User: A loop glutamate stands out in this site on the four helix bundle protein from Bdellovibrio sp. 28-41-41, offering both backbone and side chain to an antibody Fv.

The target sequence: MAFDGPFDVGRSAYRFFRFRFRTACGLRCGLVIAFGFWMLEKFDAYVVAKEFYQKCKRLELPGILQDQLHRATSSIALNLAEGSGKRTPADQRRFYSISYGSLRECQAILELEDINDPDLKILVNRLGAMLFKLSKKTETKT

The starting Fv: VH: QVQLQQSGPELVRPGASVKMSCKASGYTFTAFWMHWVKQRPGQALEWIGMIGPRSGRTTLNQKFRGKATLNVDKSSNTAYMQLSSLTSEDSAVYYCARLFPPKNYWGQGTTLTVSS VL: DIQMTQSPASLSASVGETVTITCRASENIGNDLTWYQQKQGKSPQLLVYNANRLREGVPSRFSGSGSGTQFSLKINSLQPEDFGGYFCQHESSEPWTFGGGTKLEVK

Folding the sequences together gives this model.
Amino acid sequence: MAFDGPFDVGRSAYRFFRFRFRTACGLRCGLVIAFGFWMLEKFDAYVVAKEFYQKCKRLELPGILQDQLHRATSSIALNLAEGSGKRTPADQRRFYSISYGSLRECQAILELEDINDPDLKILVNRLGAMLFKLSKKTETKT
Amino acid sequence: QVQLQQSGPELVRPGASVKMSCKASGYTFTAFWMHWVKQRPGQALEWIGMIGPRSGRTTLNQKFRGKATLNVDKSSNTAYMQLSSLTSEDSAVYYCARLFPPKNYWGQGTTLTVSS
Amino acid sequence: DIQMTQSPASLSASVGETVTITCRASENIGNDLTWYQQKQGKSPQLLVYNANRLREGVPSRFSGSGSGTQFSLKINSLQPEDFGGYFCQHESSEPWTFGGGTKLEVK
Repeated sequence: MAFDGPFDVGRSAYRFFRFRFRTACGLRCGLVIAFGFWMLEKFDAYVVAKEFYQKCKRLELPGILQDQLHRATSSIALNLAEGSGKRTPADQRRFYSISYGSLRECQAILELEDINDPDLKILVNRLGAMLFKLSKKTETKT
Repeated sequence: QVQLQQSGPELVRPGASVKMSCKASGYTFTAFWMHWVKQRPGQALEWIGMIGPRSGRTTLNQKFRGKATLNVDKSSNTAYMQLSSLTSEDSAVYYCARLFPPKNYWGQGTTLTVSS
Repeated sequence: DIQMTQSPASLSASVGETVTITCRASENIGNDLTWYQQKQGKSPQLLVYNANRLREGVPSRFSGSGSGTQFSLKINSLQPEDFGGYFCQHESSEPWTFGGGTKLEVK
């Protein structure tokens, strides 16, 4: 489906086409099952990862570490976004584990450069707790 | 306790140059850009530019090219700004700032008076 | 360069009133908008960053809103310490520019 839900685009994407399906519901007409667009801004871990990414961009580090931090911080957010679109919990957790590893890389870079900013530490701790929970599984026991 | 301590007031004649300083403490000086901002009495703030203390790389507002020169001394955690070819339009308070939200830190300002 | 047009330039109000200051960017700046308070003779103090996030310690009667090109700072139930200067600033691209300011005075 192209787009066109009840929302608009200019180039803005979105469609809120919950569209578009009428339930010809057999059981309950009030039950609407819609897989609409997942808004990343409602995914708390992604929002925190984006904030962390933006904050780290304002740092000046030695060239190779600057590049490494940029890649690692973006990797956290991008793998959270990709994982949120996966169909199975196992696939989701695989991407969330990559995000967690990238956060650890960011922590190491910040430590190597003696960056002890309290607000960054708060973000790292918040993001770490979210990623640990997302990447850990206490799956079914059979 | 981040602090930015700026040099004292300057009174200079037109045509001269002045160099003011901003000494940083309480944080990793080389990891954060240092910004410079101008404010004439009763007027809005103007962004002059910024300097990366590790590399010495600068970005200046076009309005201040040829007027302002930014430098750092990493060993003393001090940023410097030189203003050249001074006119009365340069009379203002000049701030250094570490702009890293949510905690922006500003120096106390250096007042420059250009008078005949 | 992105221009920031702030209004009103001056505003008189009484303690207990609610006021709104606006800022318009000449180009889309997303949410890269900061609000400052500046008392006379003092350096600016950050109130709001990322358009709508309050700095820790700023009273909840302050709120920021908007995105793209239109932004507002609202102060509910003004207190005596709220009178002074207010400025917006964008950080979307270089050069960073400030709004012309709003002087909030007691009526």

How is that glutamate held?

Expert: Target E60 hydrogen-bonds with heavy-chain A31, R54 and S55, numbering sequentially along each chain. Every structure and binding effect here is computed, from a model's assessment of the interface it predicts, rather than measured.

User: The first trial is heavy-chain W33Y in CDR-H1, where tryptophan only grazes target R58, L59 and E60. What happens?

Expert: The variant is a better predicted binder and becomes the working design. Tyrosine rests against target R58 and E60, so the smaller ring probably fits more snugly.

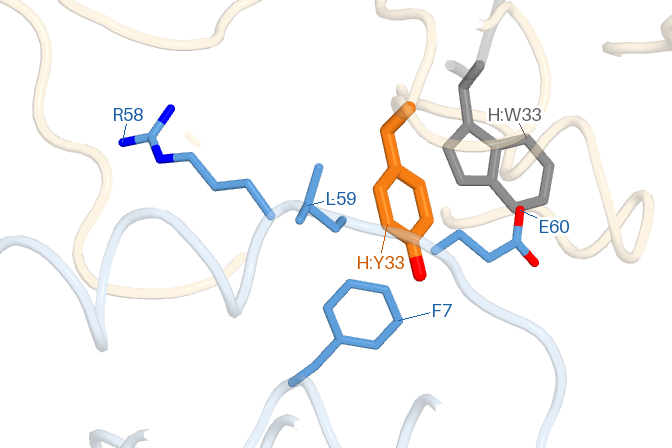
Heavy-chain W33Y beside target R58, L59 and E60, with the old side chain gray, the new one orange and target residues blue. Dashes in these pictures mark polar contacts in a single prediction; the text follows the consensus of the predictions, so the two can differ.

User: What about light-chain R53H in CDR-L2? The arginine forms a salt bridge with target E51 but lies near target R126, another positive charge.

Expert: It is level by the score, so the working design stays. Histidine hardly reaches E51. Losing an attraction and easing a repulsion may cancel out.

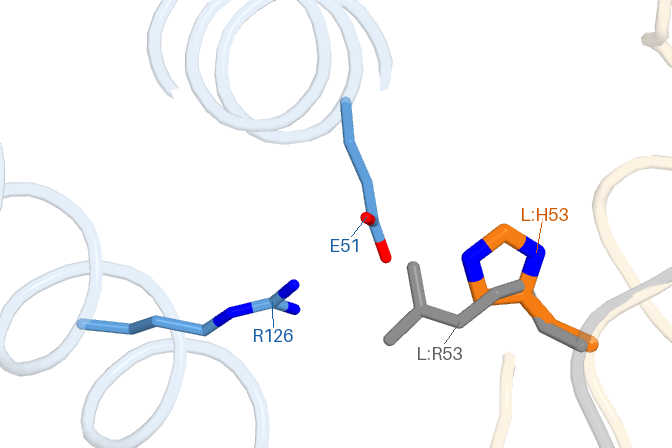
Light-chain R53H with target E51 and R126.

User: Next come heavy-chain P102E in CDR-H3 and light-chain N50I in CDR-L2. The proline lies against target D119, and the asparagine brushes target E51.

Expert: This is a far poorer predicted binder and is dropped. It cannot be placed reliably on the target, so its contacts are unknown. Glutamate might repel D119 or loosen the loop, but neither replacement is tested alone.

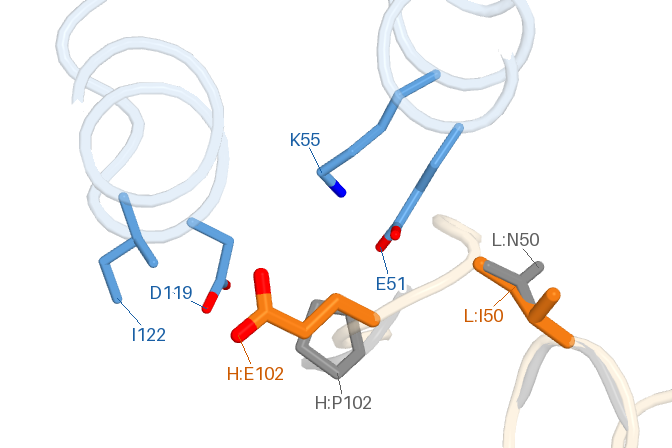
Heavy-chain P102E and light-chain N50I overlaid on the earlier pose, near target E51, K55, D119 and I122.

User: And heavy-chain Y33L with light-chain S93N? The tyrosine touches target R58 and E60, while the CDR-L3 serine has no lasting contact.

Expert: The pair is inferior by the score and is set aside. Leucine keeps R58 but loses E60, and the asparagine finds no partner. Light-chain D32 gains a hydrogen bond to target Q54, while heavy-chain F32 leaves target I115. Leucine may cover this patch less well than tyrosine.

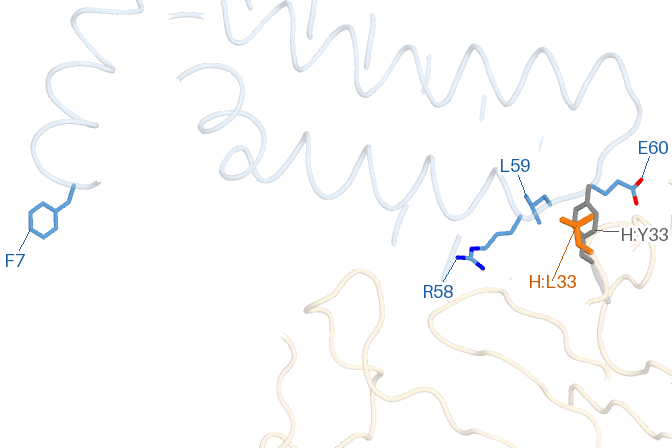
Heavy-chain Y33L with target R58, L59 and E60.

User: How do heavy-chain T59E and F100I fare? The CDR-H2 threonine has no stable contact, while the CDR-H3 phenylalanine sits against target K55, R58, L59, D117 and L120.

Expert: Together they are predicted to be harmful and are not kept. The glutamate stays unengaged, and isoleucine retains only K55 and R58. Heavy-chain Y33 and P102 also lose packing, although heavy-chain V2 and T28 gain contacts. Reduced coverage at the centre may be the cost.

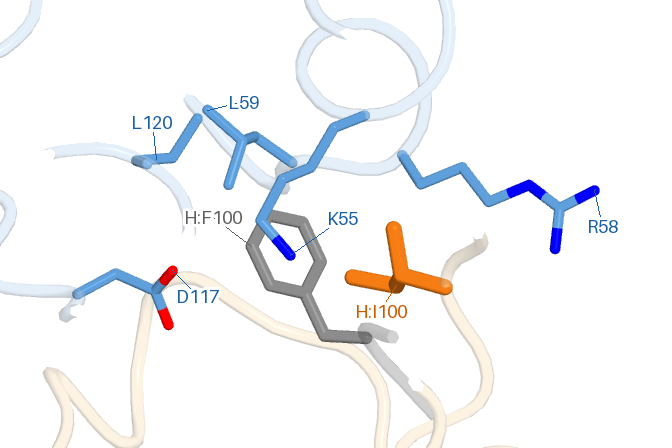
Heavy-chain F100I among target K55, R58, L59, D117 and L120.

User: Heavy-chain F100D changes that same phenylalanine, now alongside heavy-chain P101I. The proline touches target R58, and its backbone hydrogen-bonds to target K55.

Expert: This variant is superior by the score and becomes the working design. Aspartate forms salt bridges with K55 and R58. Isoleucine keeps the backbone bond and lies along target E51, Q54 and K55, while heavy-chain V2 and T28 again gain contacts. Charge pairing may repay the loss of the ring as isoleucine at 100 could not, though either replacement could be responsible.

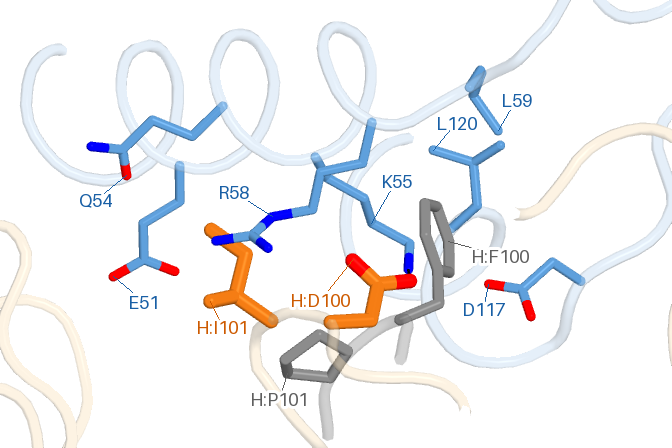
Heavy-chain F100D and P101I with target E51, Q54, K55 and R58.

User: What of heavy-chain F32Y and K103R? The CDR-H1 phenylalanine contacts target L59 and D117, and the CDR-H3 lysine now only skims target D119.

Expert: The result is a better predicted binder, and both carry forward. Tyrosine preserves the packing and adds a hydrogen bond to D117, while arginine settles against D119 in a salt bridge. Heavy-chain I101 gains target R58, though heavy-chain V2 and T28 lose some contacts. Both replacements plausibly suit this acidic patch, but their shares cannot be separated.

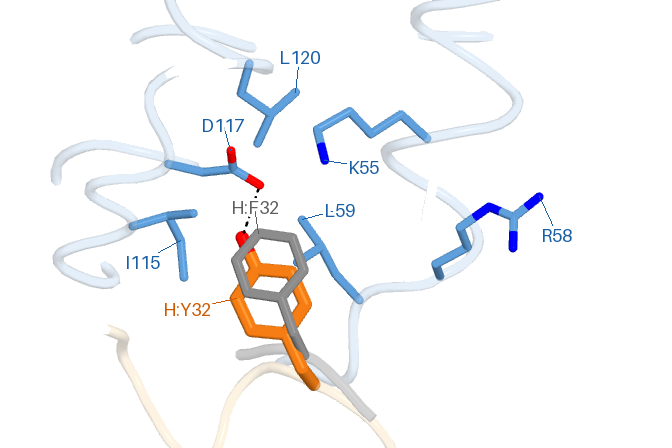
Heavy-chain F32Y near target L59, I115 and D117.

User: Does light-chain D32T matter? This CDR-L1 aspartate just brushes target Q54.

Expert: It is predicted to be harmless, without gain, and is not adopted. Threonine's contact with Q54 is similarly faint.

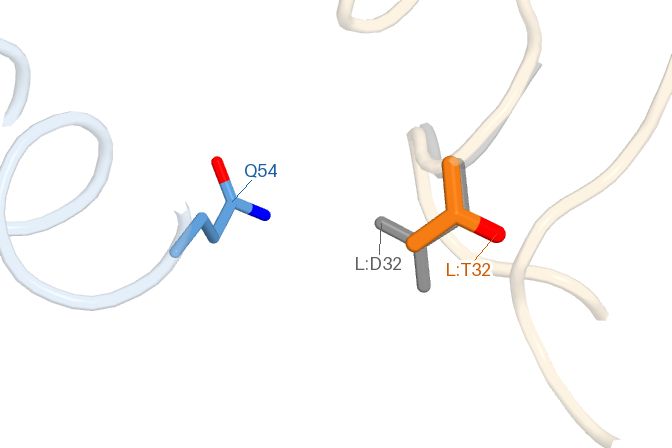
Light-chain D32T beside target Q54.

User: And light-chain E94Y, at a CDR-L3 position with no persistent target contact?

Expert: The score is about the same, so the working design stands. Tyrosine does not engage the target either.

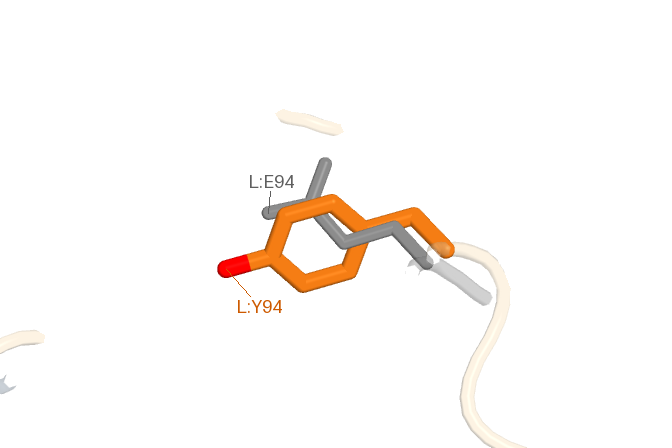
Light-chain E94Y, with no target residue near enough to draw.

User: Heavy-chain T30I comes with heavy-chain R54G. The CDR-H1 threonine grazes target E60. The CDR-H2 arginine hydrogen-bonds with E60, touches target L61 and P62, and pairs with target E113.

Expert: This is a comparable predicted binder and is not carried forward. Both new residues scarcely meet E60, and the arginine's other interactions vanish. The contacts do not explain why that costs so little.

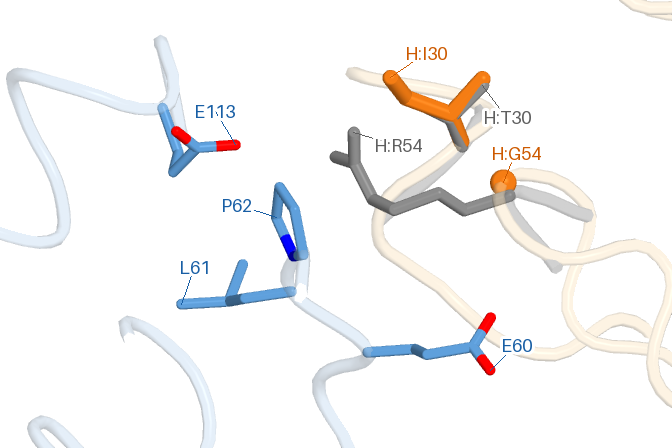
Heavy-chain R54G and T30I with target E60, L61, P62 and E113.

User: What about heavy-chain Y32R with G52K? The tyrosine contacts target L59 and hydrogen-bonds to target D117, while the CDR-H2 glycine skims target E60.

Expert: The pair is far inferior by the score and is discarded. Arginine keeps L59, pairs with D117 and bonds to the backbone of target K55, but sits near that lysine's positive charge. The new lysine leans on E60. Heavy-chain I101 and P102 lose packing, despite gains at heavy-chain V2 and T28. Added bulk and positive charge may unsettle CDR-H3.

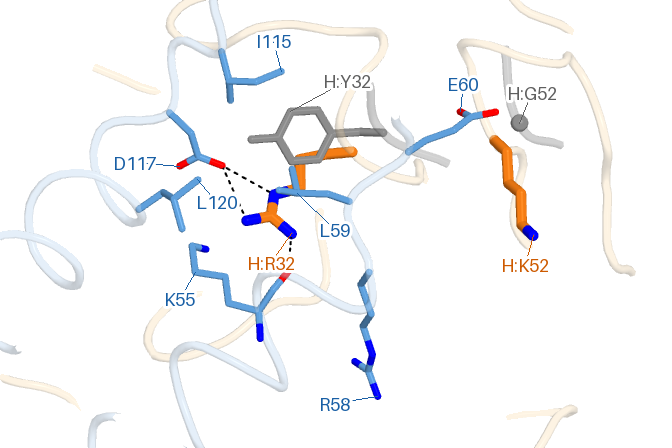
Heavy-chain Y32R and G52K near target K55, L59, E60 and D117.

User: Next are heavy-chain R98Y in CDR-H3 and light-chain R53W. The first arginine forms a salt bridge with target D117, close to the like charge of target K55, and the second pairs with target E51.

Expert: The combination is predicted to be very harmful, so both arginines stay. No dependable binding geometry emerges. Losing both salt bridges is a plausible cause. Histidine is tolerated at light-chain 53, which points toward heavy-chain R98Y or tryptophan's bulk without settling the matter.

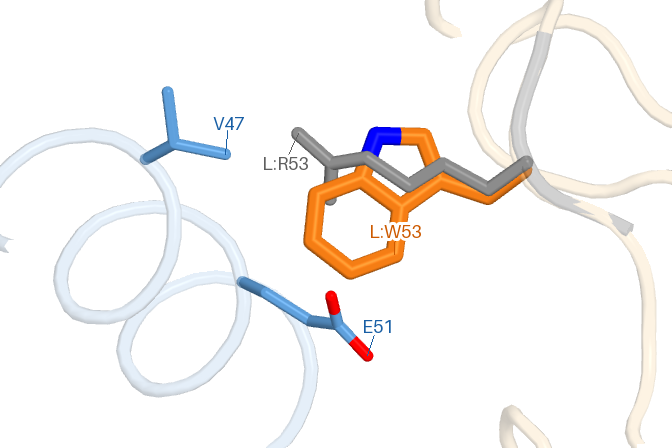
Light-chain R53W overlaid on the earlier pose, beside target V47 and E51.

User: How about heavy-chain R54Y with light-chain Y49F? The arginine engages target E60, L61, P62 and E113, and the framework tyrosine touches and hydrogen-bonds to target E51.

Expert: They are predicted to be harmless, and the working design is unchanged. The new tyrosine keeps a backbone bond to E60 and rests on E60 and P62, while phenylalanine still touches E51. The lost salt bridge and hydroxyl bond appear dispensable.

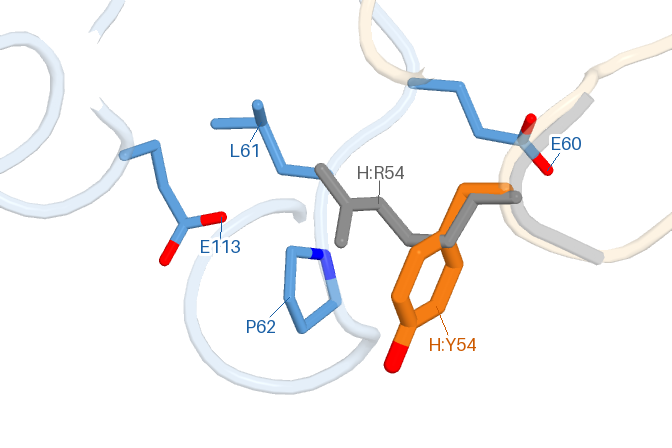
Heavy-chain R54Y with target E60, L61, P62 and E113.

User: What does light-chain D32E do, given the aspartate's faint contact with target Q54?

Expert: It roughly ties by the score and is not kept. The longer side chain forms a salt bridge with target K57, perhaps too exposed to water to add much.

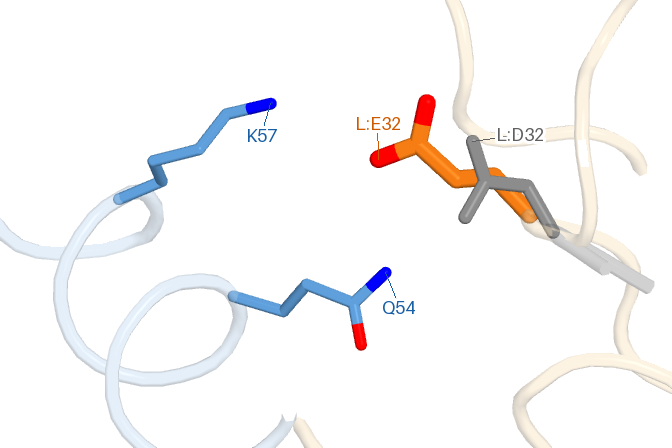
Light-chain D32E with target Q54 and K57.

User: And heavy-chain R57K in CDR-H2, where arginine has no steady partner on the target?

Expert: It is an equivalent predicted binder, so arginine remains. Lysine likewise makes no lasting contact.

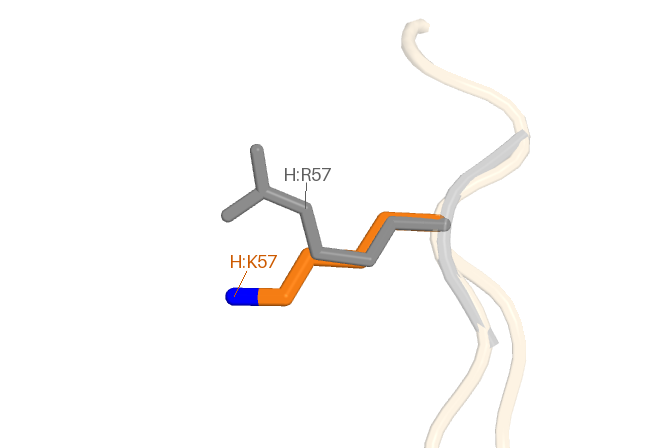
Heavy-chain R57K, with no target residue within drawing range.

User: Which design is best overall, and what does this target want?

Expert: The working design with heavy-chain F32Y, W33Y, F100D, P101I and K103R is best. It is a far better predicted binder than the start, with a confidently modelled interface.

Its sequence: VH: QVQLQQSGPELVRPGASVKMSCKASGYTFTAYYMHWVKQRPGQALEWIGMIGPRSGRTTLNQKFRGKATLNVDKSSNTAYMQLSSLTSEDSAVYYCARLDIPRNYWGQGTTLTVSS VL: DIQMTQSPASLSASVGETVTITCRASENIGNDLTWYQQKQGKSPQLLVYNANRLREGVPSRFSGSGSGTQFSLKINSLQPEDFGGYFCQHESSEPWTFGGGTKLEVK

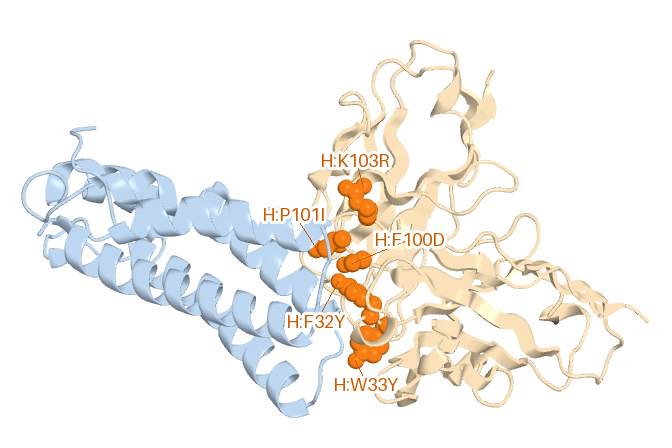
The whole complex, with the target pale blue, the binder pale orange and side chains that differ from the start as orange spheres.

The predictions favor a CDR-H3 that matches the target's charges. Heavy-chain D100 pairs with target K55, despite lying near target D117, and heavy-chain I101 covers the helix at target Q54, K55 and R58. Heavy-chain R98 and R103 meet the acidic target D117 and D119, with heavy-chain P102 against the latter.

They also favor tyrosines at heavy-chain 32 and 33, the first bonding to target D117 and the second spanning target R58 and E60. Heavy-chain A31 and S55 hold E60, and light-chain E91 pairs with R58, though these positions are untested. Heavy-chain 54 and light-chain 32 tolerate change without predicted benefit.

Judging from paired replacements, the predictions disfavor aliphatic side chains at heavy-chain 33 or 100, an acid at heavy-chain 102, long positive side chains at heavy-chain 32 and 52, and aromatics replacing heavy-chain R98 and light-chain R53 together.